# Refining a minibinder against UPF0225 protein ACH61_02400

The starting design was a helical minibinder of 72 residues that rested its second and third helices against the target, UPF0225 protein ACH61_02400.

Target sequence: MHTRAPPRSAGRSRSACHTERMHPADSCPCGSRRHYADCCRPAHLGEEPSPTAERLMRSRFSANVLGSAPYLLASWHPSTRPSRIDLDDDVRWRRLQIVDTVGGGEGDEEGLVEFRASYHSPAGAGLVHERSRFVRETGRWLYLDGEMLGDGS

Starting binder sequence: QDFSNLSPEEFQAAARRLREEVERLERESPAVPPIALAVLFFAIESFLAGEGDAEDLREYMEAFERLRAKYQ

Modelled complex:
Amino acid sequence: MHTRAPPRSAGRSRSACHTERMHPADSCPCGSRRHYADCCRPAHLGEEPSPTAERLMRSRFSANVLGSAPYLLASWHPSTRPSRIDLDDDVRWRRLQIVDTVGGGEGDEEGLVEFRASYHSPAGAGLVHERSRFVRETGRWLYLDGEMLGDGS
Amino acid sequence: QDFSNLSPEEFQAAARRLREEVERLERESPAVPPIALAVLFFAIESFLAGEGDAEDLREYMEAFERLRAKYQ
């Protein structure tokens, strides 16, 4: 998801620990229709590992919405992790749709999550359609990499 | 901690002290979840690289204090 974000200028003033800015009773940005406190917040605080690849994907989408580059880096597998992530304040993520999953369950060691993520920017509406790979190591899921699945313009 | 009147140099020094405290917590409390420490380390390194402001550093300090209180 995040590895194919639209081109951006370097952003500033992003808080790494955005959990303090969102009220726990707010709807979770990931679109699960649960409160943030009961959905992505425990993962963002490092209190509970995501139990499935899909849950990790949702928490990473929420982190993009909230501007938490540190969470995105911390949940990224070290072998593929970039040295930094520059989040662009001009991109407004809107919705996450989980299209399909292969593996990635609580008993699995690997998983694929195909998703669509819509956004608005000064250039107009856009869409990221990606199939992301996840692996589980030492009891937690980590994002490995992703493949863009089309030019949905 | 009140960071409202610190110079840029003082903010950098405070962030370095916070990094040392996180490193100490990591050594002294192995029960702290690795992802919680990683979030703090990446946040602090971003701040030391010139990203963020006083509000960001305050938030990192508060996140650290919550971890320390829970695991020590």

The binder's second helix supplied mostly nonpolar contacts. Its I35 lay against target A74 and R140, its A36 against G46, its A38 against A74 and its A43 against P70, while its F42 sat among target P70, L73, A74 and R81. In the following loop, binder E51 formed a salt bridge with target R84. On the third helix, binder D56 and E59 paired with target R21, and binder Y60 touched target C17.

Every structure and binding outcome described here was computed, and none was measured. Each step made one or two replacements in the baseline, meaning the best binder up to that point.

## Step 1: E51G

Binder E51, the loop residue paired with target R84, became glycine. The E51G variant was predicted to bind the target far better, and it became the baseline.

G51 made no lasting contact, and the binder settled into a different position. The salt bridge was evidently dispensable, and the gain may have come from the new seating, which a flexible glycine could have eased.

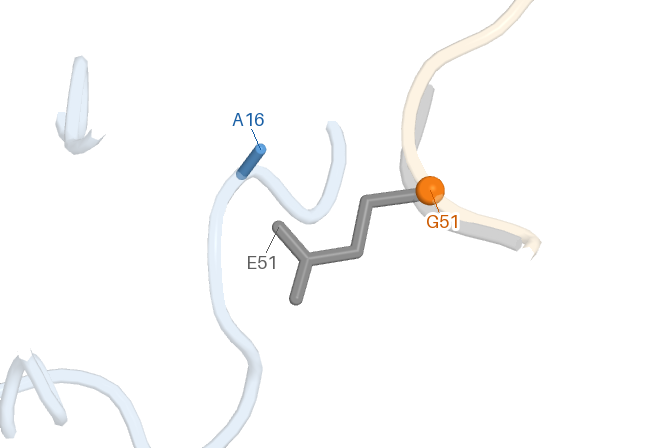
E51G near target A16, with the old binder laid onto the new pose, the old side chain in gray, the new one in orange and target residues in blue. These views use one predicted model apiece and draw its polar contacts as dashes; the discussion ignores those that don't recur across predictions.

## Step 2: R66V

In the baseline, binder R66 on the third helix formed a salt bridge with target E47 while lying near the like charge of target R41. As a result of its replacement by valine, predicted affinity fell sharply, and arginine stayed.

V66 had no stable partner, and the binder moved. Binder P33 and V39 picked up target G46 and Y71, respectively, but binder D53 and E55 let go of target R21. The attraction to E47 probably outweighed any repulsion from R41.

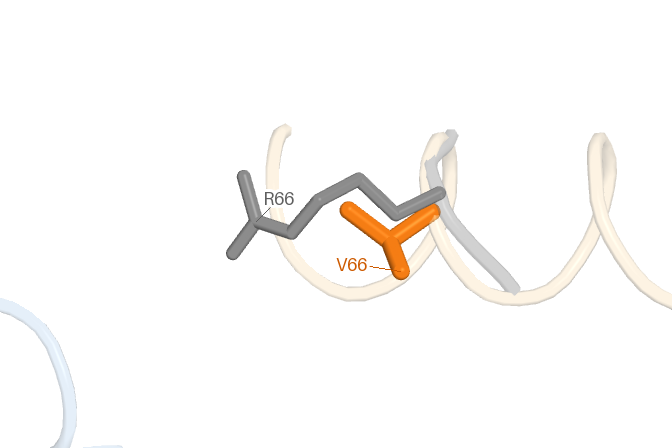
R66V, with the old binder laid onto the new pose and no target residue near enough to be drawn.

## Step 3: E55N

Binder E55, on the third helix, leaned against target R21. Placing E55N on the binder left predicted binding level with the baseline, which was retained.

The shorter, neutral asparagine only grazed R21, suggesting that the glutamate's contact had contributed little.

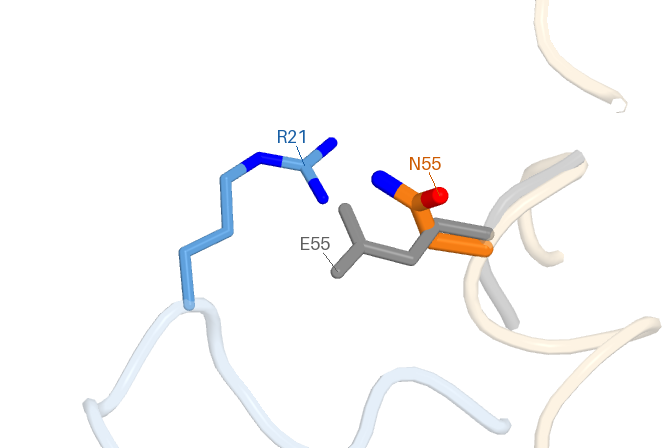
E55N on the binder, shown with target R21.

## Step 4: D53A

Binder D53 reached from the loop to form a salt bridge with target R21. Bearing the D53A replacement, the binder was predicted to hold the target about as strongly as before, and the baseline stood.

A53 found no regular partner, and binder E55 and D56 also lost their contacts with R21. This acidic cluster seemed to add little overall, perhaps because water competes well for exposed charges.

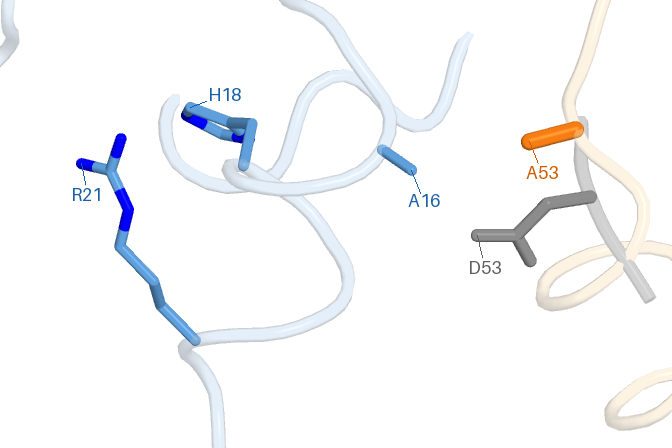
D53A on the binder, shown with target A16, H18 and R21.

## Step 5: A15V and G51E

Binder A15 in the first helix became valine, and binder G51 returned to glutamate. Neither old residue had a consistent target contact. This variant bound the target better in the prediction, and both replacements were carried forward.

Neither V15 nor E51 held on to the target, and the original salt bridge to target R84 did not return. The baseline now differed from the start only by A15V, which pointed to valine as the source of the progress since then. It may have acted through the binder's own packing, but the contacts did not explain the gain.

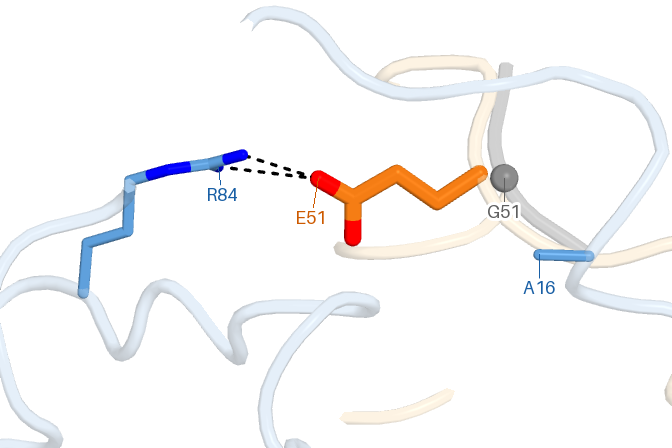
G51E on the binder, shown with target A16 and R84.

## Step 6: I35W and E55S

Binder I35, resting on target A74, became tryptophan, and binder E55, resting on target R21, became serine. With I35W and E55S together, computed affinity held roughly steady, and neither was kept.

W35 spread over target G46, E48, P49 and R140, and S55 formed a hydrogen bond with R21, while binder A38 lost touch with target A74. Gains and losses may have cancelled, although the two replacements could not be judged separately.

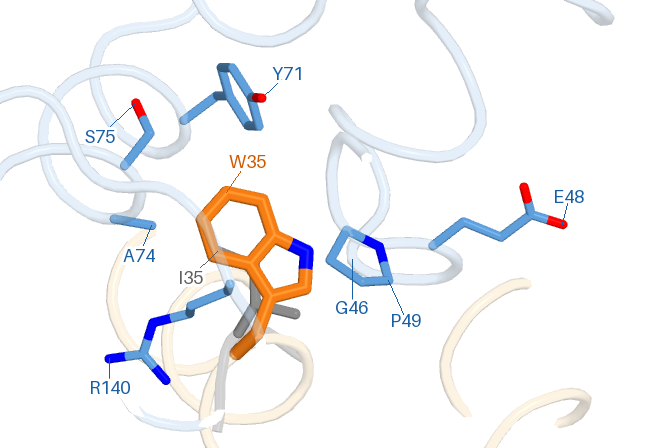
I35W on the binder, shown with target G46, E48, P49, Y71, A74, S75 and R140.

## Step 7: F42G

The ring of binder F42 was nestled among target P70, L73, A74 and R81. F42G sent predicted binding far below the baseline, so phenylalanine remained.

The binder could no longer be placed on the target with confidence. Losing the ring probably emptied a central hydrophobic contact, and glycine may also have loosened the second helix.

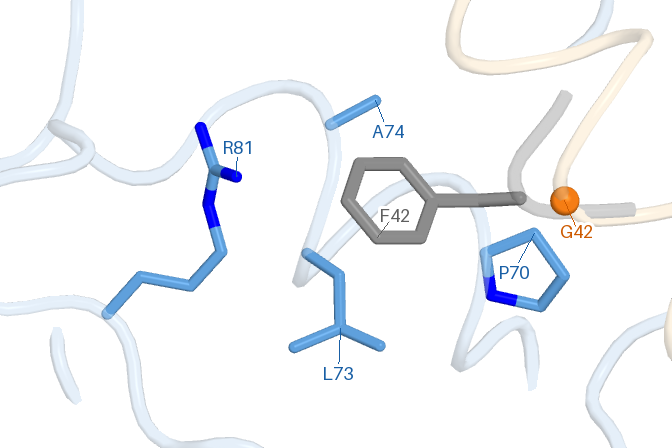
F42G on the binder, shown with target P70, L73, A74 and R81.

## Step 8: R66H

Binder R66, still paired with target E47 and close to target R41, became histidine. Bearing R66H, the binder was expected to bind much less strongly, and the replacement was dropped.

H66 lay against E47 and formed a hydrogen bond with it, and binder I35, A36 and V39 gained contacts with target S75, G46 and Y71, respectively. Histidine is shorter than arginine and mostly uncharged. Together with the valine result, this suggested that the position needed a true salt bridge, for which extra contacts were a poor substitute.

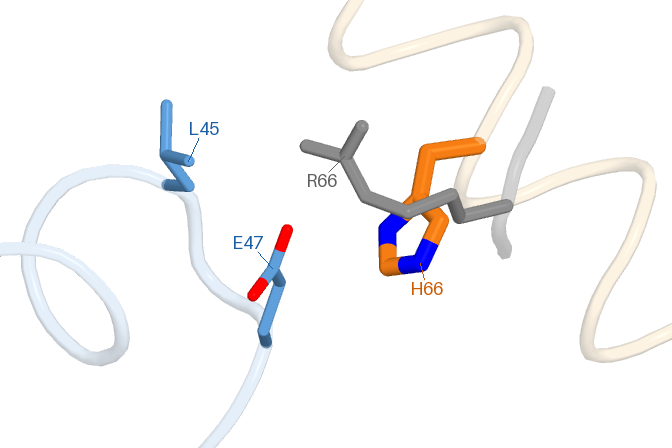
R66H on the binder, shown with target L45 and E47.

## Step 9: E55Y

Binder E55, lying against target R21, was exchanged for tyrosine. The E55Y variant was modelled as binding about equally well, leaving the baseline unchanged.

Y55 merely brushed target M22. As with asparagine, giving up the acid cost little, so the position appeared to be peripheral.

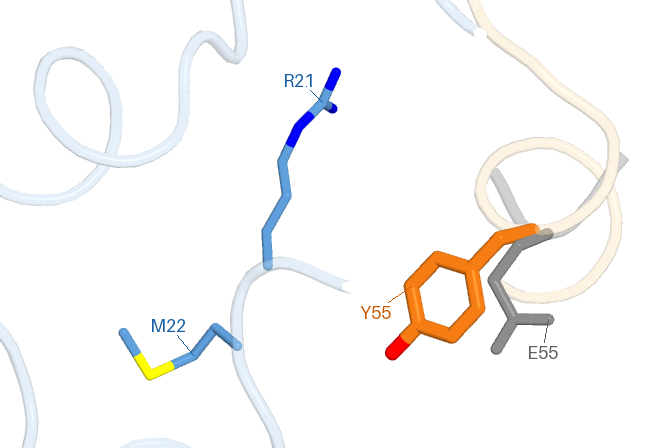
E55Y on the binder, shown with target R21 and M22.

## Step 10: Y60W

Binder Y60 on the third helix, which in this baseline sat against target L45, became tryptophan. As a result, predicted affinity dropped steeply, and tyrosine was retained.

W60 formed a hydrogen bond with the backbone of target C17 and touched target P70, and the whole binder shifted. Binder V39 traded target L45 and G46 for Y71, and binder D53 parted from target R21, while binder A36 and S46 met target G46 and A16, respectively. The larger ring probably did not fit beside L45 and drew the binder into a poorer arrangement.

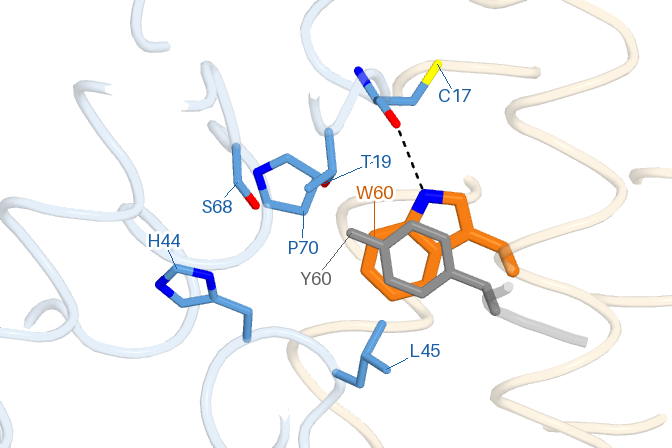
Y60W on the binder, shown with target C17, T19, H44, L45, S68 and P70.

## Step 11: P34L and E51Y

Binder P34 on the second helix touched target R140, while binder E51 had no regular partner. Putting P34L and E51Y on the binder left computed binding flat against the baseline, and neither was adopted.

L34 only skimmed target T138 and R140, and Y51 made glancing contact with target P6, P7, R14 and C17. Neither larger side chain seemed to find a snug site.

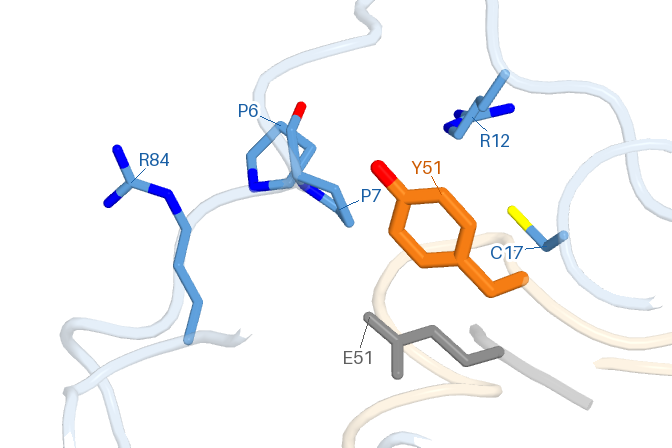
E51Y on the binder, shown with target P6, P7, R12, C17 and R84.

## Step 12: I35F

Binder I35, in contact with target A74, became phenylalanine. Bearing I35F, the binder was predicted to bind more strongly, and this design became the baseline.

F35 lay across target G46, P49, Y71 and R140. A flat ring suits the exposed backbone of glycine and the faces of proline, tyrosine and arginine, which likely explained the gain. Tryptophan had reached much of this patch without a net benefit, perhaps because of its bulk, though E55S had accompanied it.

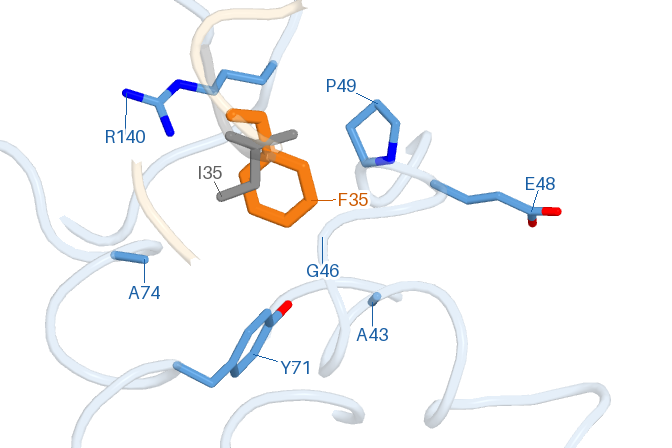
I35F on the binder, shown with target A43, G46, E48, P49, Y71, A74 and R140.

## Step 13: F42D and D53N

Binder F42, seated among target P70, L73, A74 and R81, became aspartate, and binder D53, paired with target R21, became asparagine. The double variant was predicted to bind far worse and was set aside.

D42 touched target A74 and formed salt bridges with target R81 and R140, while N53 scarcely reached target S15. The binder moved, with its S46 and E51 meeting target L73 and its F47 meeting target P70. Binder F35 lost target G46 and Y71, and binder V39 lost target L45. Since D53A had been tolerated and F42G had not, the missing ring was the likelier cause, although this step did not isolate it.

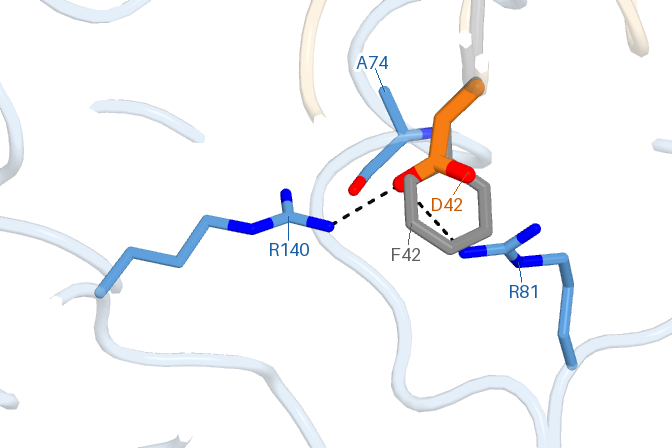
F42D near target A74, R81 and R140, with the old binder laid onto the new pose.

## Step 14: F42Y

Binder F42, in the same nonpolar site, became tyrosine. After F42Y, modelled affinity stayed about where it was, and the baseline kept phenylalanine.

Y42 preserved the contacts with target P70, L73, A74 and R81 and added a hydrogen bond to R81. The ring appeared to be what mattered, with the new bond perhaps only repaying the cost of taking the hydroxyl out of water.

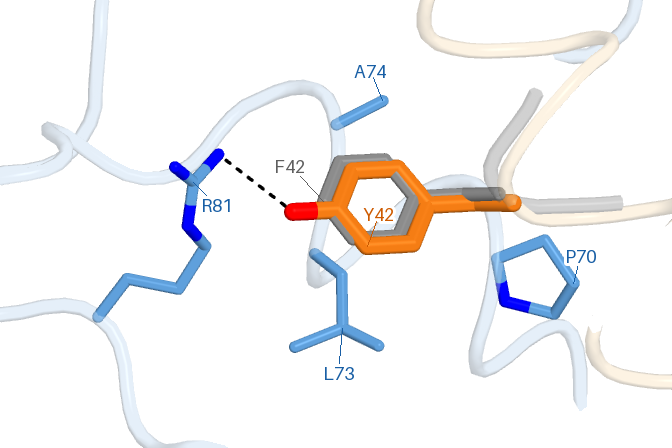
F42Y on the binder, shown with target P70, L73, A74 and R81.

## Step 15: A36M

Binder A36 on the second helix was only in faint contact with target G46. A36M brought predicted binding down relative to the baseline, so alanine stayed.

M36 pressed on target G46 and E47, but its binder neighbour F35 lost contact with target Y71. The longer side chain may have propped the helix away and unseated that ring.

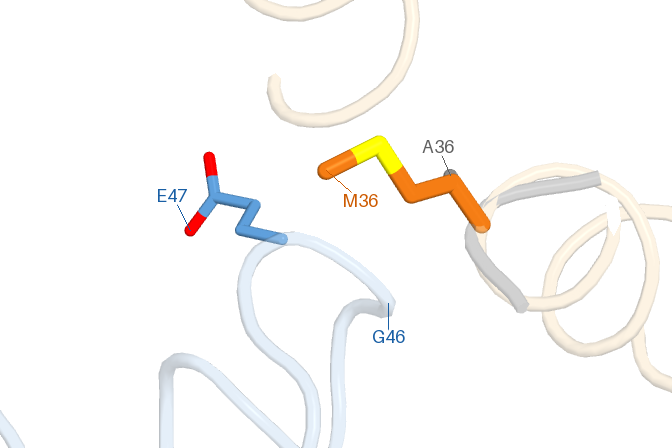
A36M on the binder, shown with target G46 and E47.

## Step 16: E51N

Binder E51 now just brushed target S13. Carrying E51N, the binder had essentially unchanged predicted strength, and the replacement was not taken up.

N51 had no persistent target contact, consistent with a loop position that contributed little directly in this arrangement.

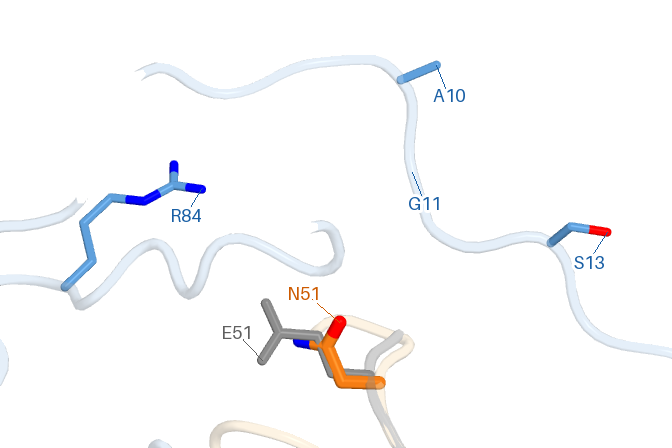
E51N on the binder, shown with target A10, G11, S13 and R84.

## Step 17: D53Y

Binder D53, salt-bridged to target R21, became tyrosine. The D53Y variant was expected to bind about the same, and aspartate remained.

Y53 lay against target R12 and formed a hydrogen bond with it, while binder V39 lost its contact with target A74. Exchanging one arginine partner for another seemed to be an even trade.

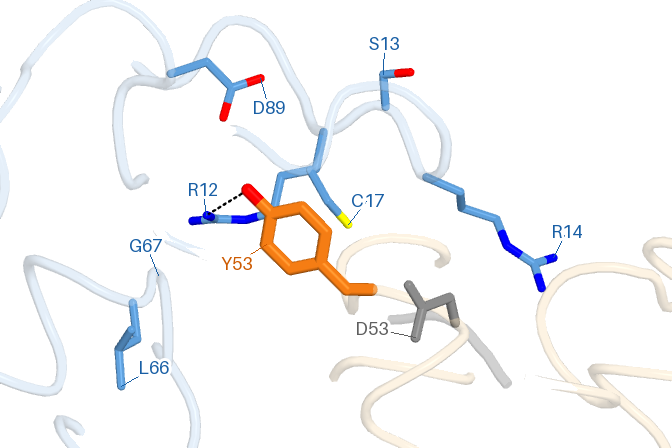
D53Y on the binder, shown with target R12, S13, R14, C17, L66, G67 and D89.

## The final design

The best design was the one from step 12, which carried A15V and I35F, position 51 having returned to glutamate. It was predicted to bind far better than the start, and its interface was modelled with confidence.

Final binder sequence: QDFSNLSPEEFQAAVRRLREEVERLERESPAVPPFALAVLFFAIESFLAGEGDAEDLREYMEAFERLRAKYQ

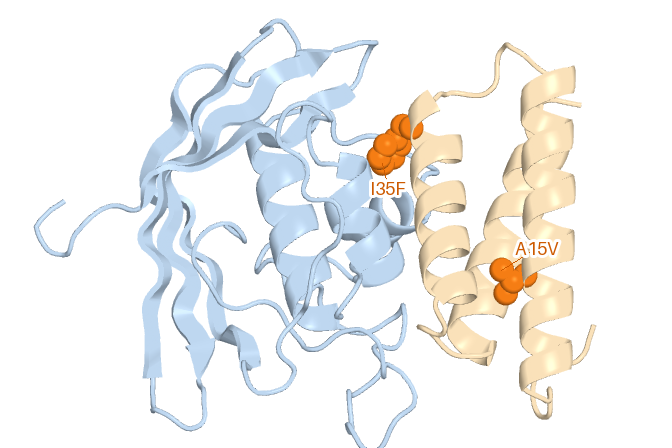
The whole final complex, with the target in pale blue, the binder in pale orange and the side chains that differ from the start as orange spheres.

## What this target wants from a binder

The predictions favored two aromatic anchors on the binder's second helix: phenylalanine at 35, against target G46, P49, Y71 and R140, and phenylalanine or tyrosine at 42, against target P70, L73, A74 and R81. Binder V39 and A43 completed this nonpolar face but were never varied, and a small alanine suited binder position 36.

On the third helix, the predictions favored tyrosine at 60, which lay beside target L45 along with binder A63, and a long, positive arginine at 66 to pair with target E47. Binder D56 and E59 paired with target R21 and R41, respectively, but were not replaced. Binder positions 51, 53 and 55 tolerated varied side chains in the later baselines, and valine was favored at 15 without any direct contact to explain it.

The changes to avoid, by these predictions, were removing the ring at binder position 42, giving up the salt bridge at 66, and adding bulk at 36 or 60. New contacts did not make up for disturbing these positions.